Biochemist: The target is a transcriptional regulator protein from Rhizobium.

Its sequence: MRRKKADVPTKALTPEDFFDLVHLPLKQELTSEDIRSIRRAVASSCKEFERLFQVPARTMEAYEQGRRKPDAATRALLIVIAKEPDAVKRALSPLPPWAL

The starting binder: MSEEESPEERRLSERLLRVLIAVVIDRSGDLPPEVLEVLRRFRRAIRRGDREEGDRAAAELKRVIRRVRDPEAADLLEILIEVYEELLRRS

Predicted starting complex, target first:
């Protein structure tokens, strides 16, 4: 059995890489680079981010490139995703019909 | 004209509101019981589309937020109220 041998030194996210993100004030303005850092911390692509957090991938791409700025509600959600990604995933998980 | 909210934007805002409520409740097991009670009423009102009860719950949440000692929890609640009021203004 043969595994893919990628000897590229990956810039794996360490706990220190998340440190600034989890301490962002909830009302702080986000640069496009901040938004890209948040997305990369929780998803490998904007398409995967859409699958996990239900923000359209094209919208996330526009945010990361600085072509659009998120409104206050979306900015707050991005910061909460950075701070509590598992809580957001749980809140967005589909419920069985009988649980509604 | 460009200020008018599209149906897609309205659906996203409503989803964000429900997510924020769920995160506050999930994260904030240590909130005062009266704040938790208001949040549960608020969640129910939003799920039912009950605007009158939602407005009442939001107003009451503004009053009880002063009893929240965790500043991050208080900030989440302030954002929750702001999102709700923006949805009302545009509906």
């Amino acid at each position: 059995m043969r595994r893919k041998k990628a000897d590229v030194p990956t810039k794996a996210l360490t706990p220190e890489d998340f440190f600034d993100l989890v301490h962002l004030p909830l009302k702080q303005e986000l640069t496009s680079e901040d938004i890209r850092s948040i997305r990369r911390a929780v998803a490998s692509s904007c398409k995967e981010f859409e699958r996990l957090f239900q923000v359209p991938a094209r919208t996330m791409e526009a945010y990361e490139q600085g072509r659009r700025k998120p409104d206050a509600a979306t900015r707050a959600l991005l910061i909460v995703i950075a701070k509590e990604p598992d809580a957001v995933k749980r809140a967005l998980s589909p419920l069985p019909p009988w649980a509604l | 004209m460009s200020e008018e909210e599209s149906p897609e934007e309205r659906r996203l805002s409503e989803r964000l509101l429900r997510v924020l409520i769920a995160v506050v409740i999930d994260r904030s097991g240590d909130l005062p019981p009266e704040v938790l009670e208001v949040l549960r009423r608020f969640r129910r009102a939003i799920r039912r589309g009950d605007r009158e009860e939602g407005d009442r719950a939001a107003a009451e949440l503004k009053r009880v937020i002063r009893r929240v000692r965790d500043p991050e929890a208080a900030d989440l609640l302030e954002i929750l109220i702001e999102v709700y009021e923006e949805l009302l203004r545009r509906s």

Structural biologist: All structures and outcomes here are computed predictions, not measurements.

Biochemist: The first step is D75->E, in the binder's fourth helix. What does D75 touch?

Structural biologist: That is unclear, since the starting binder has no reliable placement on the target. The modelled interface is essentially unchanged with the longer acid, so the start remains the working design.

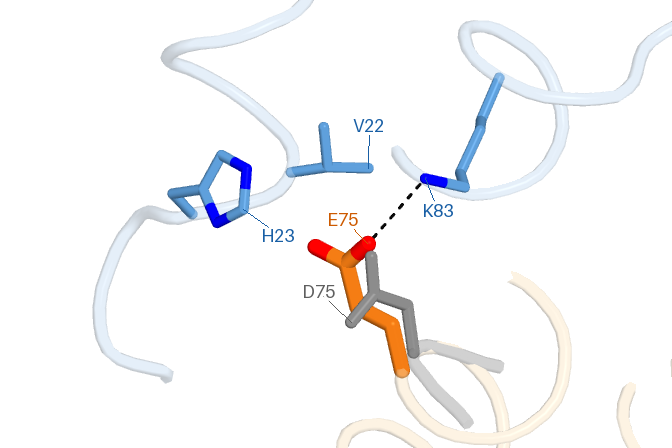
D75->E with target V22, H23 and K83, the old binder overlaid on the new pose; old side chains are gray, new ones orange and target residues blue. Dashes in these pictures mark polar contacts in a single prediction; a bond that most other predictions lack is treated as absent in the text.

Biochemist: What about E8->D, in the first helix?

Structural biologist: E8 has no assignable partner either. Shortening it makes no real difference, and the placement stays uncertain.

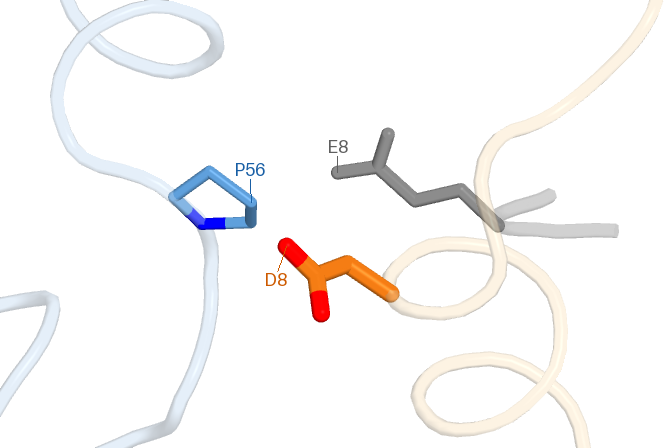
E8->D with target P56.

Biochemist: And D26->E, farther along that helix?

Structural biologist: D26's contacts are equally unknown, and the modelled interface holds level. An extra methylene here does not settle the binder by itself.

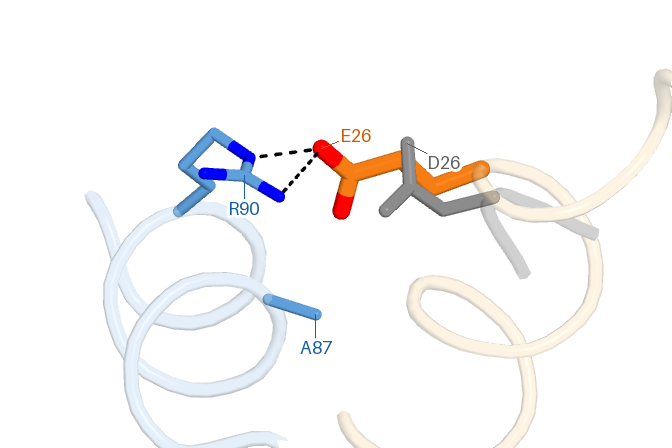
D26->E with target A87 and R90.

Biochemist: Next is E72->D, in the fourth helix.

Structural biologist: With no dependable contacts for E72 to begin with, the result is much the same. The binder still lacks a defined position.

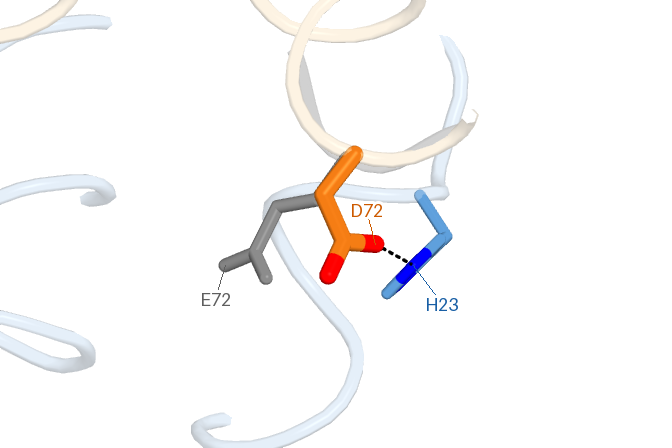
E72->D with target H23, the old binder overlaid on the new pose.

Biochemist: Suppose it comes with others, as R47->N + E72->D + E78->A?

Structural biologist: R47 is in the second helix, the acids are in the fourth, and none has known partners. Nothing shifts appreciably, and we keep the starting sequence.

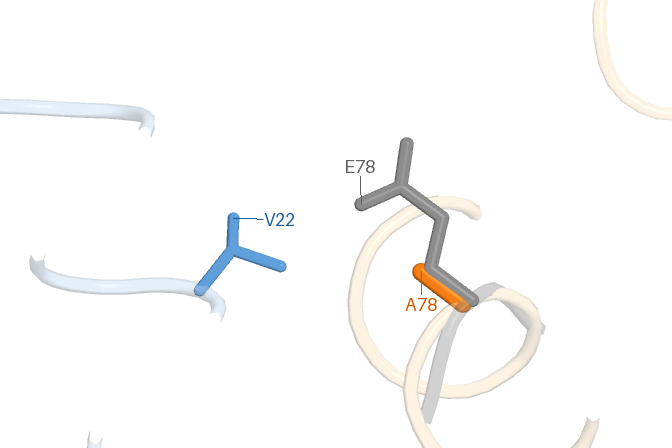
E78->A with target V22, the old binder overlaid on the new pose.

Biochemist: How about D26->E + L76->Y + Y84->W?

Structural biologist: L76 and Y84 lie in the fourth helix and, like D26, have no established contacts. The modelled interface improves greatly, making this the working design. The binder now has a defined pose, with E26 forming a salt bridge to target R90. Y76 rests against target L26, V80 and E84 and hydrogen-bonds to E84, while W84 makes no consistent target contact. Tyrosine plausibly suits a greasy patch with a polar edge, but no single change can take the credit, and D26->E alone was insufficient.

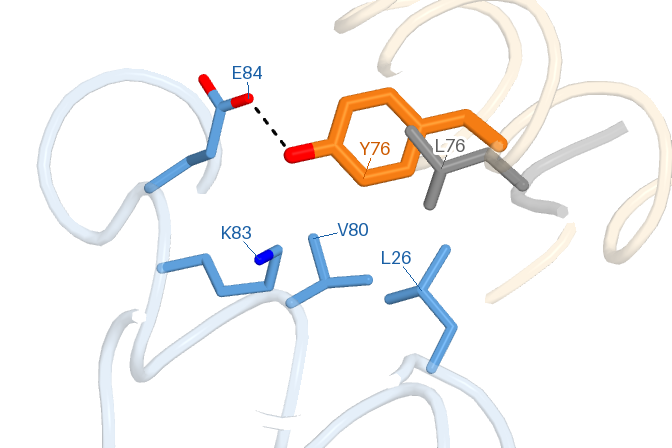
L76->Y with target L26, V80, K83 and E84.

Biochemist: From there, what does E8->N do?

Structural biologist: Binder E8 lies against target P56 and T59, hydrogen-bonds to T59 and pairs with R68. The modelled interface deteriorates. N8 only grazes P56, probably because it lacks both the reach and the charge for those polar contacts.

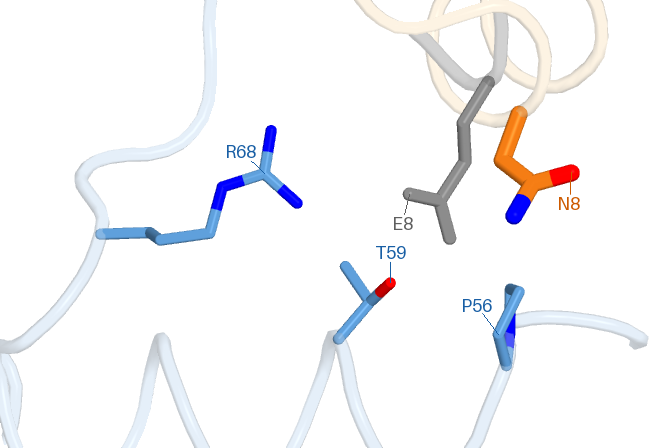
E8->N with target P56, T59 and R68.

Biochemist: Then L16->F + E26->P + R27->M, all in the first helix?

Structural biologist: Binder L16 sits against target A73, A76 and L77, while E26 and R27 form salt bridges with target R90 and E84, respectively. The deterioration is severe, and the pose becomes unreliable. Lost charge pairs, a helix-distorting proline or a bulky ring could each contribute.

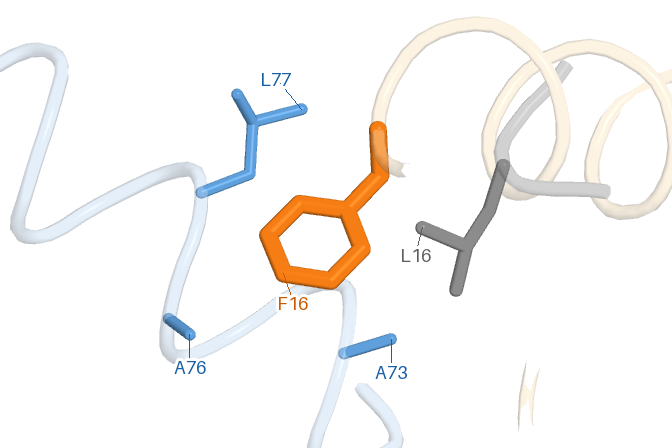
L16->F with target A73, A76 and L77.

Biochemist: What happens with L20->Y + R47->I + E72->N?

Structural biologist: Binder L20 brushes target V80, R47 brushes A99, and E72 is near the like-charged target E84. The modelled interface deteriorates sharply, leaving no trustworthy placement. Such marginal contacts don't explain it, and the three changes cannot be separated.

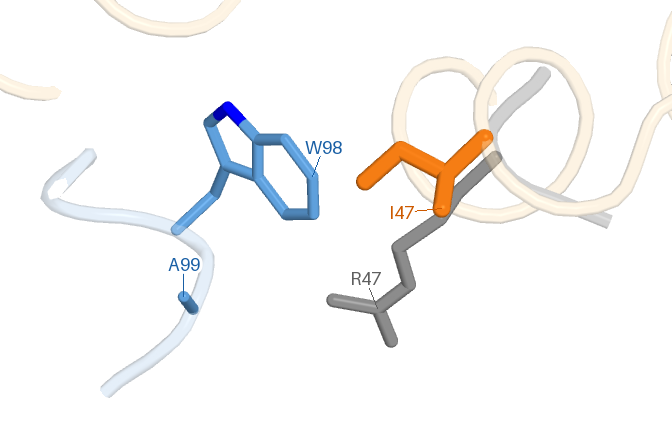
R47->I with target W98 and A99, the variant overlaid on the earlier design's pose.

Biochemist: And E26->K + E72->L + I79->F?

Structural biologist: Binder E26 pairs with target R90, E72 neighbors target E84, and I79 nestles against target L26 and K27. Here the modelled interface deteriorates badly and the pose is lost. Lysine may repel R90, or phenylalanine may crowd its neighbors, but neither is tested alone.

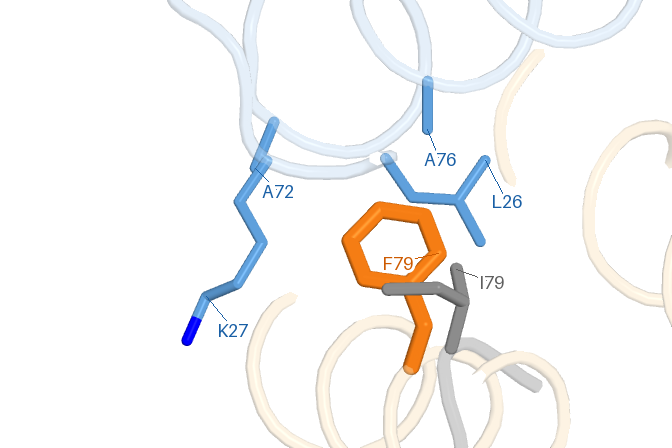
I79->F with target L26, K27, A72 and A76.

Biochemist: What about S13->E, in the first helix?

Structural biologist: Binder S13 only skims target D71 and A73. A large deterioration follows. E13 contacts A73 but brings negative charge close to D71, and binder E8 loses its hydrogen bond to target T59. Repulsion likely disturbs this end of the helix.

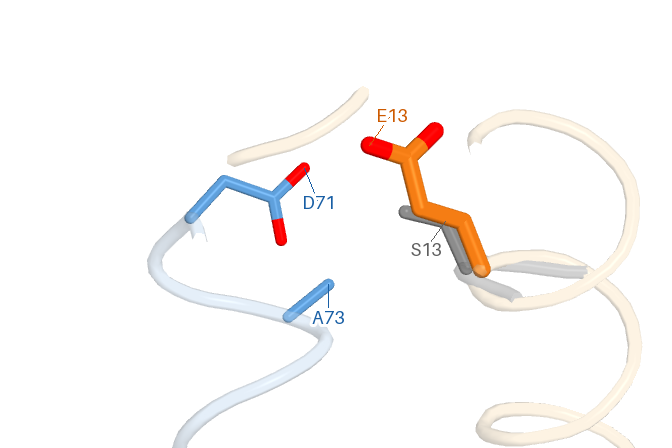
S13->E with target D71 and A73.

Biochemist: One turn earlier, there is E9->N.

Structural biologist: Binder E9 sits close to target D71, acid beside acid. The modelled interface improves, and N9 joins the working design. It lies against D71, presumably because a neutral amide can approach without repulsion.

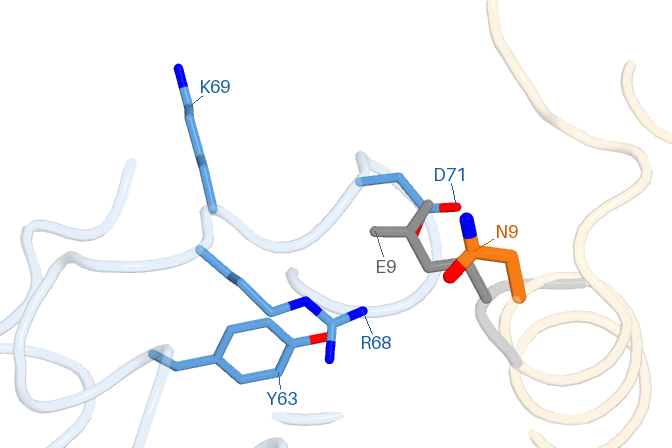
E9->N with target Y63, R68, K69 and D71.

Biochemist: With N9 in place, how does E8->N fare?

Structural biologist: E8 still rests on target T59, hydrogen-bonds to it and pairs with R68. This time the modelled interface deteriorates steeply. N8 scarcely reaches target P56, and a new salt bridge from the binder's own R90 to target D71 does not compensate. Unlike the acid at position 9, this one has a complementary partner, which probably explains the contrast.

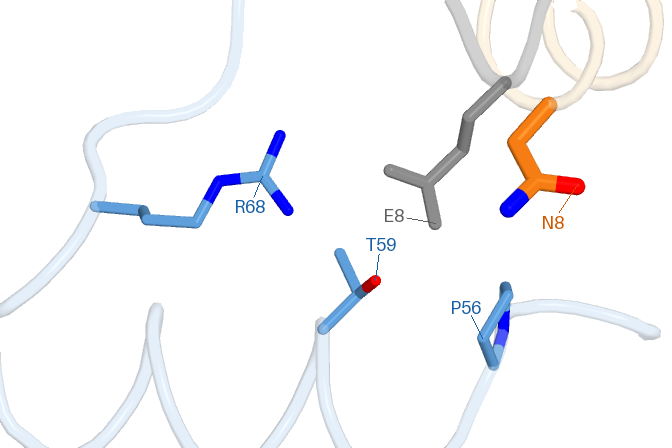
E8->N with target P56, T59 and R68.

Biochemist: And a longer side chain there, E8->R?

Structural biologist: Starting from the same contacts with target T59 and R68, the modelled interface again deteriorates greatly. R8 finds no lasting partner, and binder V23 and Y76 stop packing against target E84. A positive charge facing R68 may unsettle the whole pose.

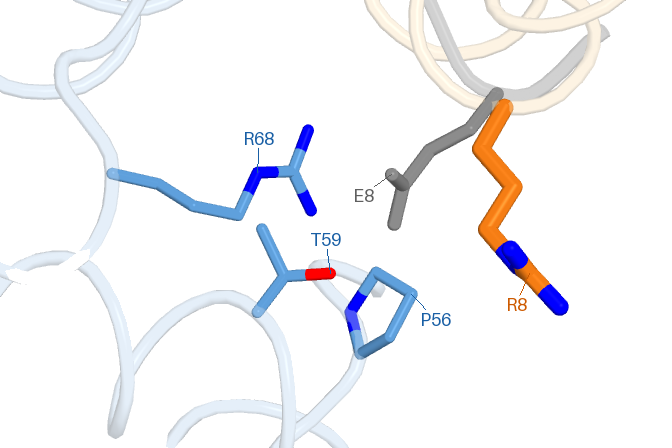
E8->R with target P56, T59 and R68.

Biochemist: What does L16->A do?

Structural biologist: L16 covers target A73, A76 and L77, and trimming it brings a plain deterioration. A16 keeps A73 and L77 but loses A76. Binder V19 and L20 gain contacts with target L77 and V80, and S13 hydrogen-bonds to target D71, yet E8 lets go of T59 and R68. Leucine's bulk seems to keep the helix seated.

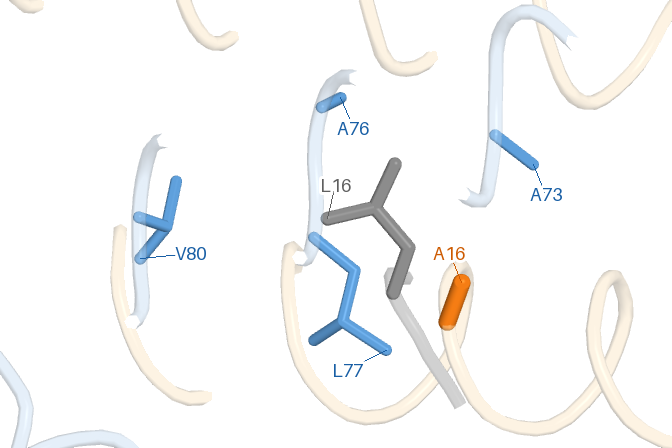
L16->A with target A73, A76, L77 and V80.

Biochemist: Next door, R15->V?

Structural biologist: Binder R15 hydrogen-bonds to the backbone of target Q54 and lies against Q54 and L92. With valine the modelled interface improves, so the working design takes it. V15 packs against target L77 and L92, although binder E72 comes near target E84. A compact nonpolar group apparently suits those leucines well enough to outweigh the lost hydrogen bond.

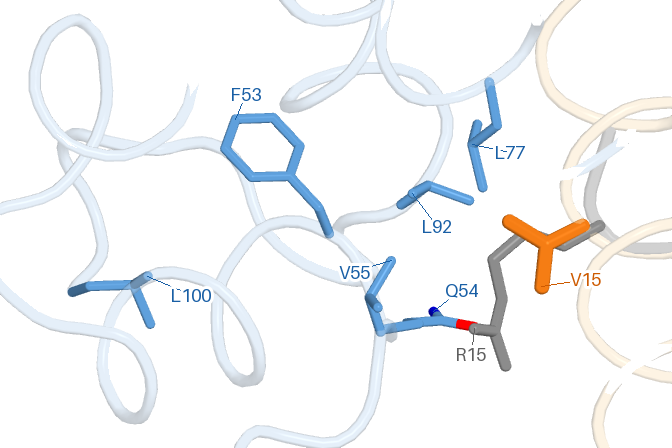
R15->V with target F53, Q54, V55, L77, L92 and L100.

Biochemist: How about D75->P?

Structural biologist: Binder D75 makes only glancing contact with target L26. The modelled interface deteriorates heavily. P75 meets target H23, and binder I79 and E82 gain contacts with target P25 and L26. However, binder Y76 leaves target L26 and L12 leaves target T74. Proline probably distorts the fourth helix and shifts the fit.

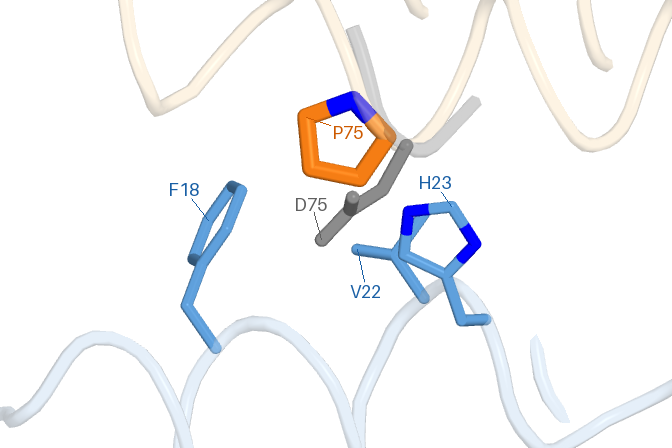
D75->P with target F18, V22 and H23, the old binder overlaid on the new pose.

Biochemist: And S13->A?

Structural biologist: S13 now just brushes target A73. The modelled interface stays about level, and serine is kept. Alanine makes the same light contact, suggesting that the hydroxyl is dispensable and that glutamate's trouble was its charge or size.

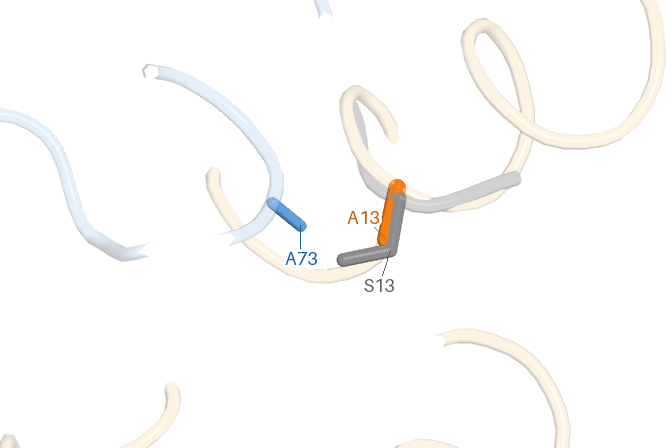
S13->A with target A73.

Biochemist: Which design comes out best overall?

Structural biologist: The one carrying E9->N + R15->V + D26->E + L76->Y + Y84->W. Its modelled interface is far better than the start's and is predicted with confidence.

Its sequence: MSEEESPENRRLSEVLLRVLIAVVIERSGDLPPEVLEVLRRFRRAIRRGDREEGDRAAAELKRVIRRVRDPEAADYLEILIEVWEELLRRS

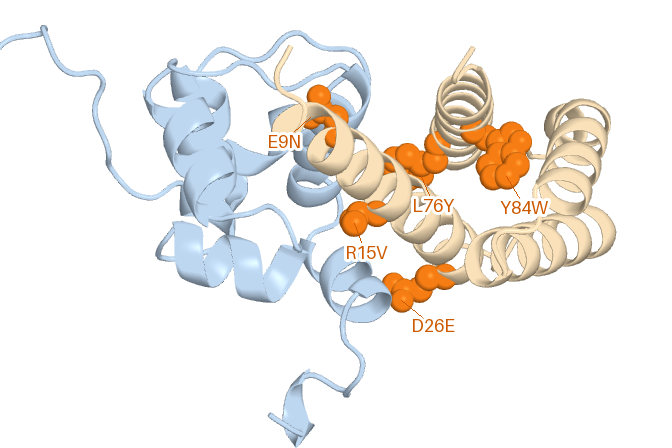
The final complex, with the target pale blue, the binder pale orange and side chains that differ from the start as orange spheres.

Biochemist: So what does this target want from a binder?

Structural biologist: The predictions favor a nonpolar stripe along the first helix, with matched charges at its ends. Binder L12 meets target V55 and T74, V15 meets L77 and L92, and L16 covers A73, A76 and L77. Valine is preferred to arginine at 15, and leucine to alanine at 16. Binder V19, A22 and V23 extend the stripe over target A87, V88, A91 and L92, though they are never varied.

At one end, the predictions favor glutamate at binder position 8 for target T59 and R68, a neutral residue at 9 beside target D71, and a small one at 13. At the other, binder E26 and R27 pair with target R90 and E84. From the fourth helix, Y76 spans target L26, V80, K83 and E84, I79 lies against target L26 and K27, and E82 pairs with K27, though their individual contributions remain unresolved.

The predictions argue against acids near target D71, a neutral amide or positive charge at binder position 8, a much smaller side chain at 16, and proline at 75.